The target was a minimal nucleotidyltransferase family protein from the TACK group of archaea.

Target sequence: MGDPLSYLRNYRAVAELVKEVARRYDPEARVYVFGSAVRGDYTATSDIDILVVTNAVERKYDIMTEVYRRTEAPVEVHVATPQQFQRWYRRFIPPNELAEV

The binder was a nanobody, starting from: QVQLQESGGGLVMTGGSLRLSCAVSGRSVSLLDMAWFRQAPGKEREFVSGMIAGSPSLYSADSVKDRFTISRDKTKNTVYLQMNSLKPEDTAVYYCAALDTSIVSTYTPDDGMDYWGQGTQVTVSS

Predicted complex (target, then binder):
């Protein structure tokens, strides 16, 4: 059992778990972290915002459920298609606040 | 079905302020990615400011980041755009837009957003 700040400091390890889960449903899934975890201005109550980019959006809740079952990290899982990623998320999230895992 | 209705546009002098509203129906505003876009005559529609459901982070285009602030009021199910220090180049039709990632979709049309309002005109005069 880890404390919230430990997970936030090690957000890449948490995101790798999410990628492992997502790739069971879509081997081409890509995973990004954004927000306070990447900026470094998080607190103990912050979530780790993780974006799963996949064409298998119909498996969204399977991915989310398995992630929440396998970790107690304070993750907020977002699922988007590659088109939503390119046209929405990539347009306004600054590159220094978005990290691919 | 989600519907978005903008209001609050109008004529304002350079240096003035205006607050746009986007009334959301059919879904809680807390479950949506929400954004403001704008389109000036002869220009492409551009992102102004946005927020992602479940995240406290707010995002704005560089041209407006020190002057415009997006916010939401869950009680009124409304999203706002507070526009300060307005300039003539801010003159445009402003659109509210939403994306509901809780719904499975195989198609993402305009700028990655599922729903669009009709727009509200903002005119900034010298």
């Amino acid at each position: 059992m880890g404390d919230p700040l430990s997970y936030l400091r090690n957000y890449r390890a948490v995101a790798e778990l999410v990628k492992e889960v997502a790739r069971r449903y879509d081997p081409e899934a890509r995973v990004y972290v954004f927000g306070s975890a990447v900026r470094g201005d998080y607190t103990a109550t912050s979530d780790i915002d993780i974006l799963v980019v996949t064409n298998a959006v119909e498996r969204k809740y399977d991915i989310m459920t398995e992630v929440y079952r396998r970790t107690e990290a304070p993750v907020e899982v977002h699922v988007a298609t590659p088109q939503q990623f390119q046209r929405w998320y990539r347009r306004f999230i600054p590159p220094n606040e978005l990290a691919e895992v | 079905q989600v519907q978005l209705q903008e209001s609050g546009g109008g004529l304002v002098m350079t240096g003035g302020s205006l607050r746009l509203s986007c009334a959301v129906s059919g879904r809680s505003v807390s479950l949506l990615d929400m954004a403001w876009f704008r389109q000036a005559p002869g220009k492409e529609r551009e992102f102004v400011s946005g927020m992602i459901a479940g995240s406290p982070s707010l995002y704005s285009a560089d041209s407006v980041k020190d002057r415009f602030t997006i916010s939401r009021d869950k009680t009124k199910n409304t999203v706002y755009l507070q526009m300060n220090s307005l300039k003539p180049e801010d003159t445009a039709v402003y659109y509210c837009a939403a994306l509901d990632t809780s719904i499975v979709s195989t198609y993402t049309p305009d700028d990655g957003m599922d729903y669009w309002g009709q727009g509200t005109q903002v005119t900034v005069s010298s």

The site on the target combined helical residues, including aromatic W88, Y89 and F92 and basic R87 and R91, with strand residues F34, D49, E76 and H78. Numbering runs sequentially along each chain, not by an antibody scheme. All structures and effects on binding described here were computed, and none was measured. Each candidate was made from, and compared with, the best design so far, called the reference.

## Candidate 1

The substitution A53→Q lengthened a CDR2 residue that only grazed target H78. The predicted effect was neutral, and the starting design remained the reference. Q53 brushed target E76 and H78 without engaging either firmly, which may explain the lack of change, although binder T108 gained packing and a hydrogen bond with target Q83.

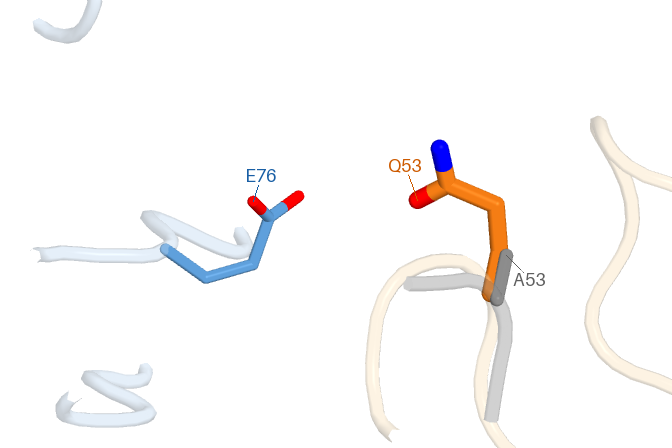
A53→Q beside target E76, with the old side chain gray, the new one orange and target residues blue. In every panel, a dashed line is a polar contact in that particular model; a bond that most other predictions lack is treated as absent in the text.

## Candidate 2

D33→G in CDR1 came with I52→F and S55→A in CDR2. D33 had hydrogen-bonded to target W88 and Y89, I52 had packed against target F34, Y89 and F92, and S55 had hydrogen-bonded to target D49. The predicted effect was strongly negative. No reliable binding geometry emerged. Removing hydrogen-bonding groups while enlarging a packed side chain could account for this, but the causes could not be separated.

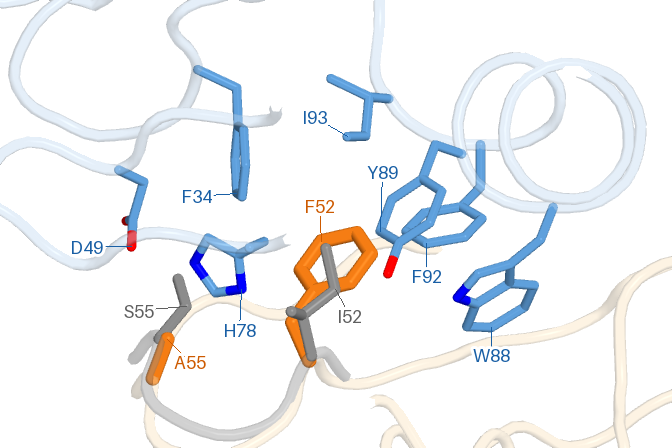
I52→F and S55→A, overlaid on the reference pose, near target F34, D49, Y89 and F92.

## Candidate 3

D33→E extended the partner of target W88 and Y89, alongside S105→Y, P109→G and G112→N in CDR3. S105 had skimmed target T81, the P109 backbone had hydrogen-bonded to target R87, and G112 had lightly touched target R87 and W88. Together they had a negative predicted effect. The nanobody's placement was uncertain, so its contacts offered no explanation.

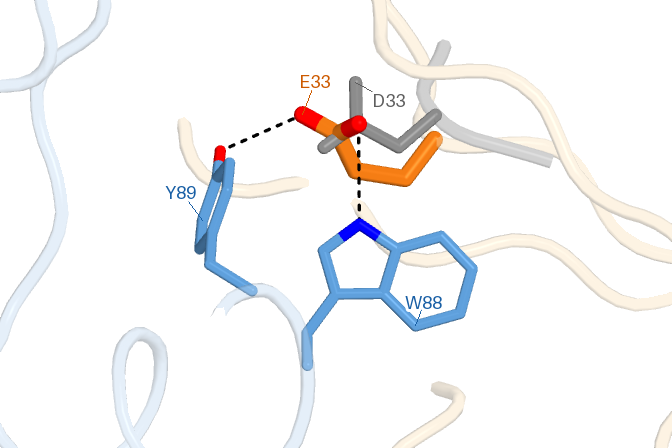
D33→E next to target W88 and Y89.

## Candidate 4

Y59→S removed a CDR2 ring that had rested on target F92, I93 and P94. The effect was predicted to be negative. S59 hydrogen-bonded to the backbone of target R91 and packed against R91 and F92, but no longer against I93 or P94. Other contacts shifted too, with binder F47 trading target F92 for R91. Serine was probably too small to cover this nonpolar patch.

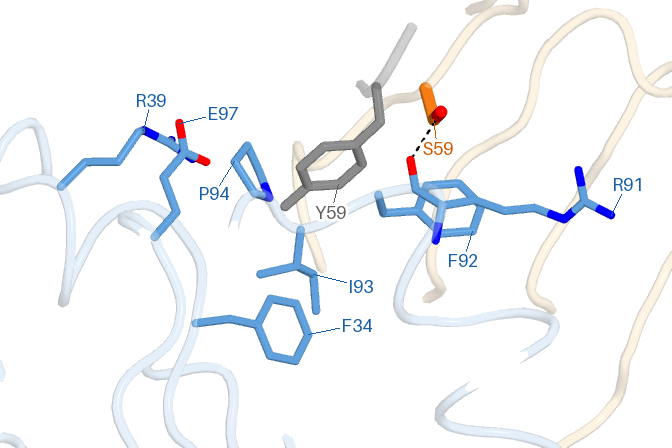
Y59→S with target R91, F92, I93 and P94.

## Candidate 5

This candidate combined A35→M, Y59→W and P109→Q. A35 in CDR1 had sat against target W88, Y59 had covered target F92, I93 and P94, and the P109 backbone had bonded to target R87. A large negative effect was predicted, and the complex could not be modelled with confidence. Crowding at binder position 35 or 59 was plausible, though neither enlargement was tested alone.

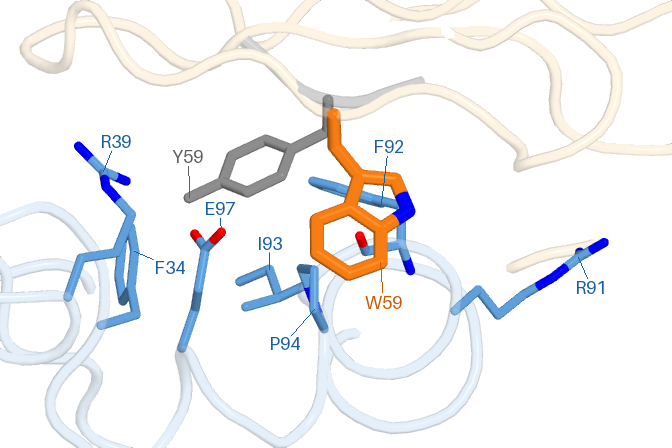
Y59→W, overlaid on the reference pose, near target F92, I93 and P94.

## Candidate 6

V29→L, S57→N, Y59→F and D110→P spanned all three CDRs. V29 and D110 had made no lasting target contact, S57 had grazed target G35 and R39, and Y59 had lain on target F92, I93 and P94. The predicted effect was positive, and all four substitutions entered the reference.

N57 packed against target G35 and hydrogen-bonded to R39, D49 and the S36 backbone. F59 covered target F34, I93 and P94, P110 brushed target R87 and R91, and L29 still had no stable contact. Binder T108 also engaged target Q83 and R87, and binder F37 replaced I52 against target F92. The asparagine amide, both a donor and an acceptor, seemed well suited to its polar surroundings, but its share of the gain was not isolated.

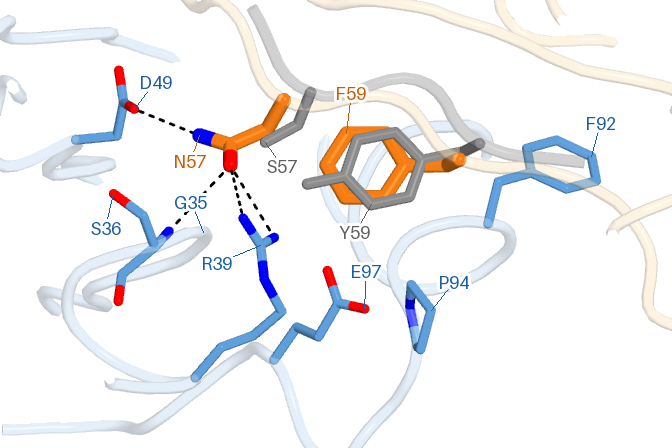
Y59→F and S57→N among target G35, S36, R39, D49, F92 and P94.

## Candidate 7

S105→Y, now alone, placed a ring where serine had lightly touched target V57 and T81. Its predicted effect was strongly negative, with no dependable pose. Tyrosine may have disturbed the shape of CDR3, but the serine's faint contacts did not explain so large a loss.

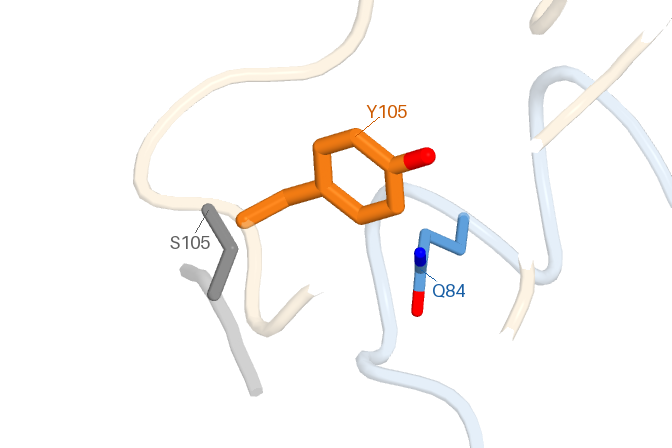
S105→Y beside target Q84.

## Candidate 8

S105→I put a branched aliphatic side chain at the same position near target V57 and T81. The prediction was again a large negative effect. The nanobody found no convincing placement, and the contacts did not reveal why isoleucine fared poorly in this sequence.

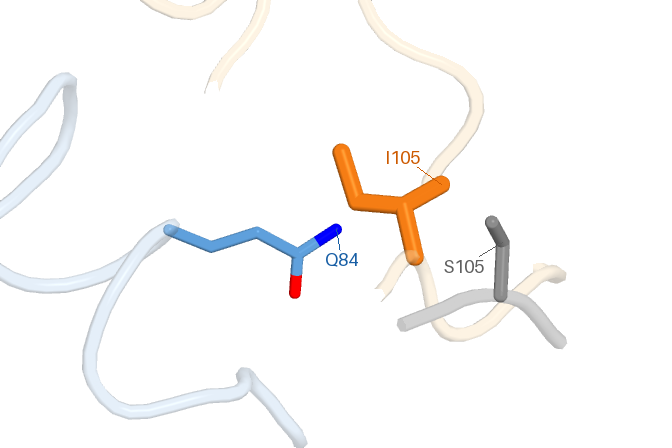
S105→I, overlaid on the reference pose, beside target Q84.

## Candidate 9

N57→I was joined by V104→M and P110→E. N57 had hydrogen-bonded to target S36, R39 and D49, V104 in CDR3 had packed against target V57 and E58, and P110 had skimmed target R87 and R91. The combined predicted effect was sharply negative, and the pose was unresolved. An isoleucine side chain cannot make the amide's hydrogen bonds, although either CDR3 substitution could also have contributed.

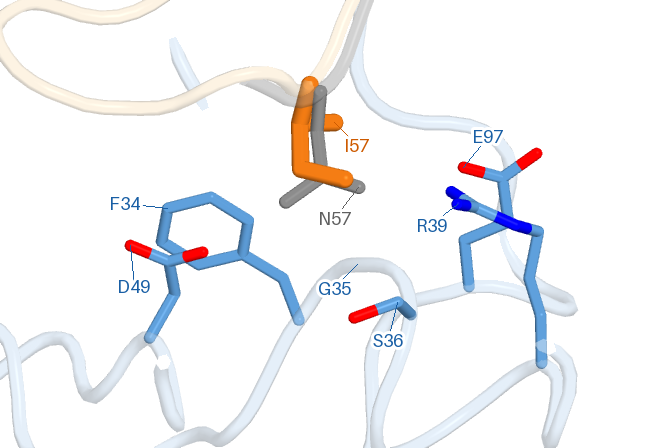
N57→I, overlaid on the reference pose, near target G35, S36, R39 and D49.

## Candidate 10

G54→S and S55→T in CDR2 accompanied T106→R and P110→L in CDR3. S55 had packed against target F34 and hydrogen-bonded to D49. The others had made only glancing contacts: G54 with target D49 and E76, T106 with target Q83, and P110 with target R87 and R91. This set had a strongly negative predicted effect and gave no trustworthy complex. Replacing glycine and proline may have altered both loops, but no single cause could be assigned.

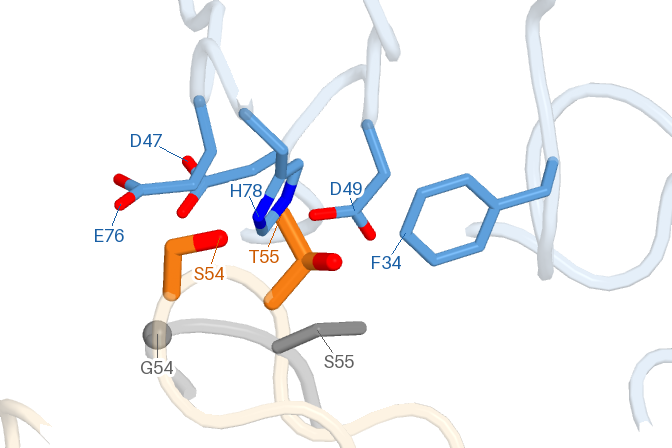
S55→T and G54→S, overlaid on the reference pose, near target F34, D49 and E76.

## Candidate 11

D114→H changed a CDR3 residue with no persistent target contact. The predicted effect was large and negative, leaving the binding geometry uncertain. Interface contacts did not explain it; the aspartate might have supported the loop's own conformation.

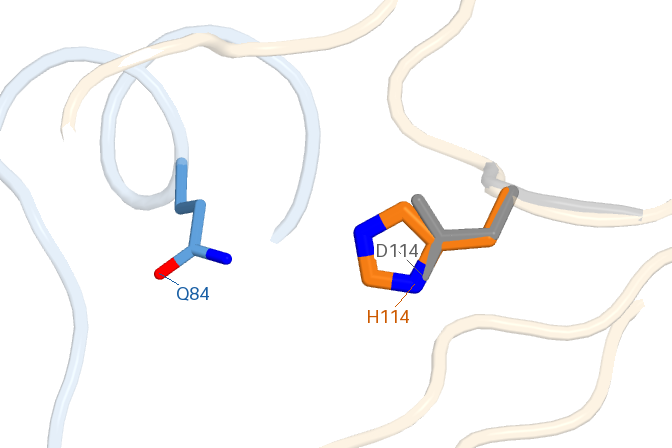
D114→H, overlaid on the reference pose, with target Q84.

## Candidate 12

S55→G deleted the side chain that had lain against target F34 and hydrogen-bonded to D49. The effect was predicted to be strongly negative, and no reliable pose remained. Because this substitution stood alone, it suggested that the serine mattered, through its bond to the carboxylate or by keeping CDR2 less flexible than glycine would.

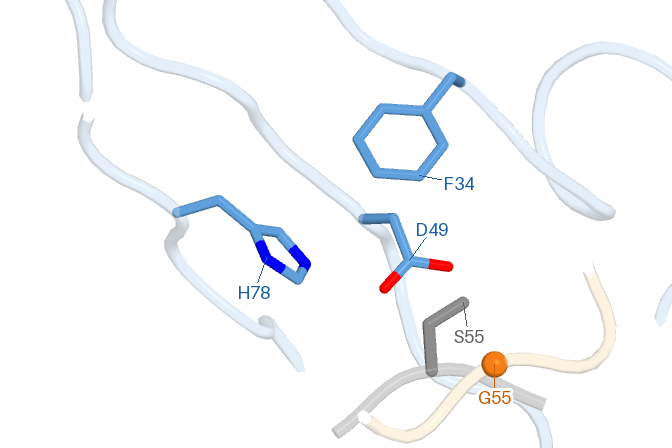
S55→G with target F34, D49 and H78.

## Candidate 13

P110→K replaced the proline at the edge of target R87 and R91. A strongly negative predicted effect followed, without a well-defined complex. Lysine may have been repelled by the arginines. Loss of proline's backbone constraint was another possibility, and would also fit the candidates carrying glutamate or leucine here.

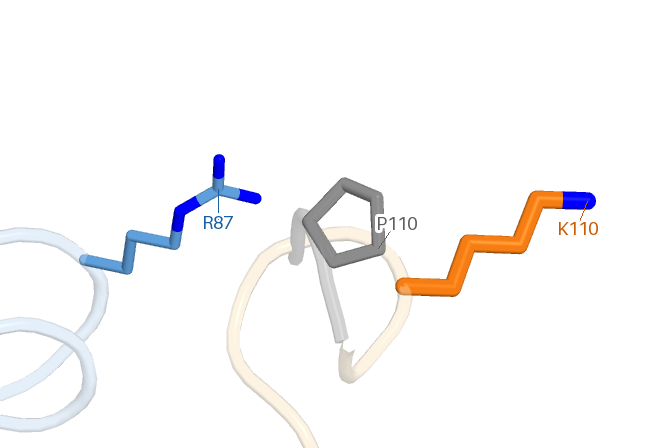
P110→K beside target R87.

## Candidate 14

S102→A, V104→I, S105→R and M113→F all fell in CDR3. S102 had lacked a stable contact, V104 had rested on target V57 and E58, S105 had grazed target V57 and T81, and M113 had packed against target W88. Their predicted effect was heavily negative, and the nanobody could not be placed reliably. A rigid ring might fit against W88 less readily than flexible methionine, but the other substitutions confounded that reading.

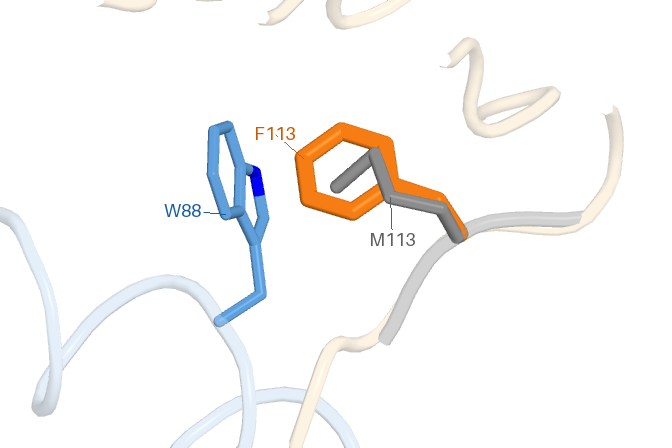
M113→F, overlaid on the reference pose, against target W88.

## Candidate 15

V104→A shortened the side chain that had met target V57 and E58. This alone had a large negative predicted effect and left no credible pose. Valine's packing may have helped position CDR3. Methionine and isoleucine had appeared here only with other substitutions, so tolerance for larger residues remained unclear.

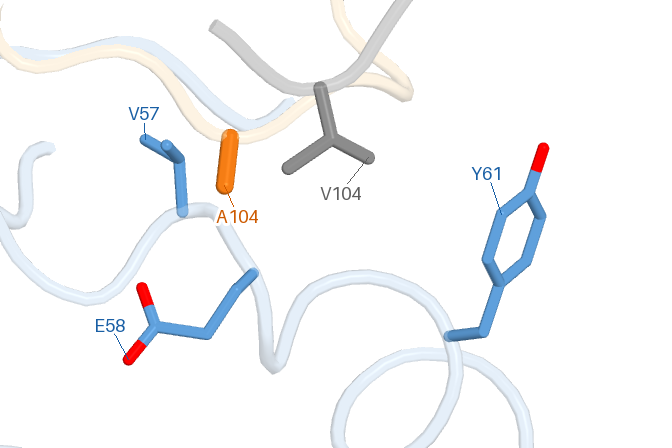
V104→A near target V57, E58 and Y61.

## Candidate 16

S105→I returned, together with S28→T in CDR1 and P56→S in CDR2. S28 had made no lasting contact, P56 had brushed target D49, and S105 had skimmed target V57 and T81. The predicted effect was positive, and this candidate became the reference.

Neither T28 nor S56 held a steady contact, and I105 only grazed target Q84, so the contacts did not explain the gain. Since S105→I alone had been strongly negative, its effect apparently depended on one or both companions, perhaps through loop geometry.

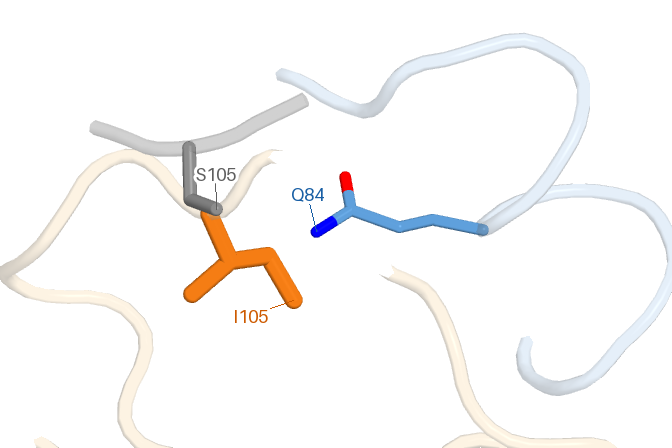
S105→I next to target Q84.

## Candidate 17

D111→L exchanged a CDR3 aspartate, which had formed a salt bridge with target R91, for a nonpolar residue. The effect was predicted to be positive, and L111 was carried into the reference. Leucine lightly touched target R87, W88, R91 and F92. A nonpolar side chain may have suited the edge of this aromatic patch better than a carboxylate, whose salt bridge might not have repaid the cost of shedding water.

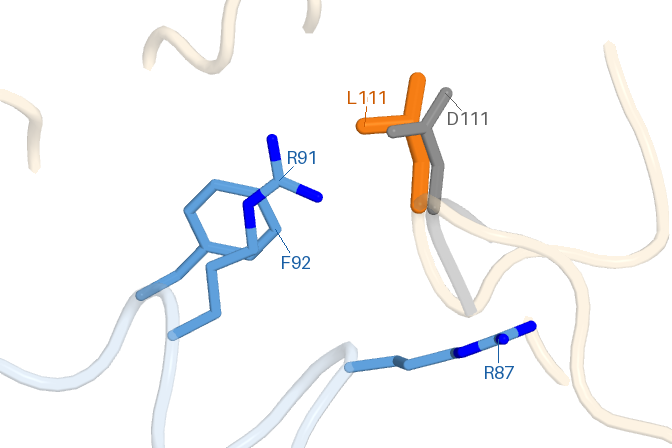
D111→L among target R87, R91 and F92.

## Candidate 18

D33→R was combined with L58→M and P109→V. D33 had hydrogen-bonded to target W88 and Y89, while L58 in CDR2 had brushed target E97 and P109 had grazed target R87. The predicted effect proved strongly negative, with no secure placement. Arginine is long and its side chain cannot accept hydrogen bonds as aspartate does, making it a plausible but unisolated cause.

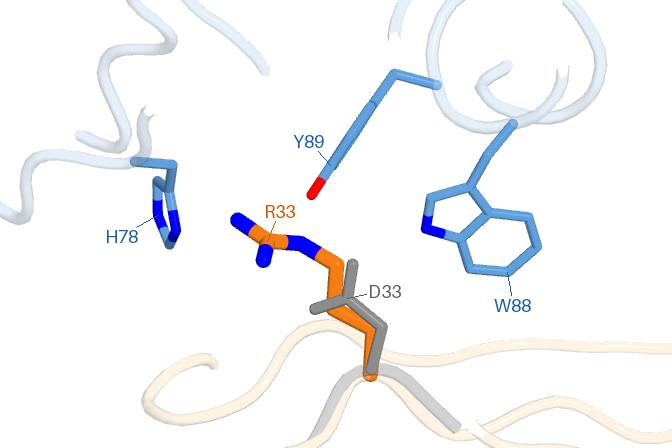
D33→R, overlaid on the reference pose, near target H78, W88 and Y89.

## Candidate 19

I52→W and S55→H came with T108→Q and P109→D. I52 had packed among target F34, H78, Y89 and I93, and S55 had engaged target F34 and D49. T108 had lain against target Q83, Q84 and R87, with a backbone hydrogen bond to R87, which P109 had only grazed. The predicted effect was strongly negative.

W52 packed against target F34, W88, Y89 and I93, and H55 met target D47 in place of D49. Q108 kept only target Q83, while the D109 backbone bonded to target R87. Binder N57 lost its contacts with target G35 and S36, suggesting that the bulkier residues displaced CDR2, though the CDR3 changes may have shared the cost.

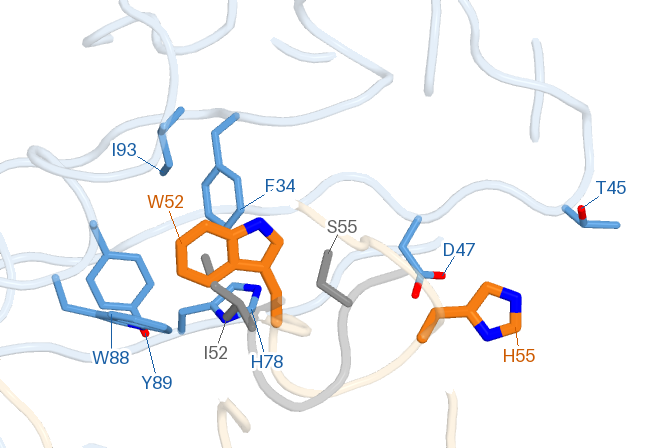
I52→W and S55→H among target F34, D47, H78, W88, Y89 and I93.

## The final design

Candidate 17 was the best overall, with predicted binding far better than that of the start. It carried V29→L, S57→N, Y59→F and D110→P from candidate 6, then S28→T, P56→S and S105→I from candidate 16, and finally D111→L.

Final sequence: QVQLQESGGGLVMTGGSLRLSCAVSGRTLSLLDMAWFRQAPGKEREFVSGMIAGSSNLFSADSVKDRFTISRDKTKNTVYLQMNSLKPEDTAVYYCAALDTSIVITYTPPLGMDYWGQGTQVTVSS

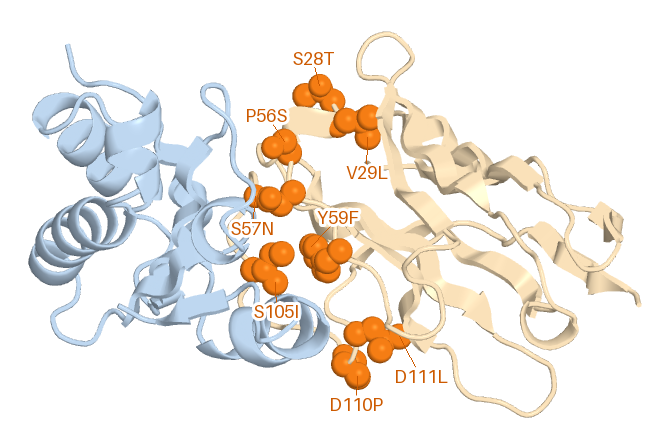
The final complex, with the target pale blue, the binder pale orange and side chains that differ from the start as orange spheres.

## What the predictions favored

The predictions favored a binder that surrounded target W88 and F92 with nonpolar side chains: small A35, flexible M113, framework F37 and F47, and a ring at position 59 that also reached target I93 and P94. Binder D33 supplied hydrogen bonds to target W88 and Y89, and every candidate replacing it fared worse, although always with other substitutions. At binder position 111, leucine was preferred to a salt-bridging aspartate.

In CDR2, the favored arrangement was aliphatic I52 against target F34 and Y89, small polar S55 on target D49, and the N57 amide linking target S36, R39 and D49. In CDR3, it was V104 against target V57, T108 along target Q83, Q84 and R87, and P110, whose backbone hydrogen-bonded to target R91 in the final model.

Single substitutions argued against shrinking binder positions 55, 59 or 104, and against tyrosine at 105, lysine at 110 or histidine at 114. Added bulk at 35, 52, 55 or 113 was disfavored only in combinations. Sparse contact did not make a position safe to change, and isoleucine at 105 was disfavored alone yet belonged to the design with the best predicted binding.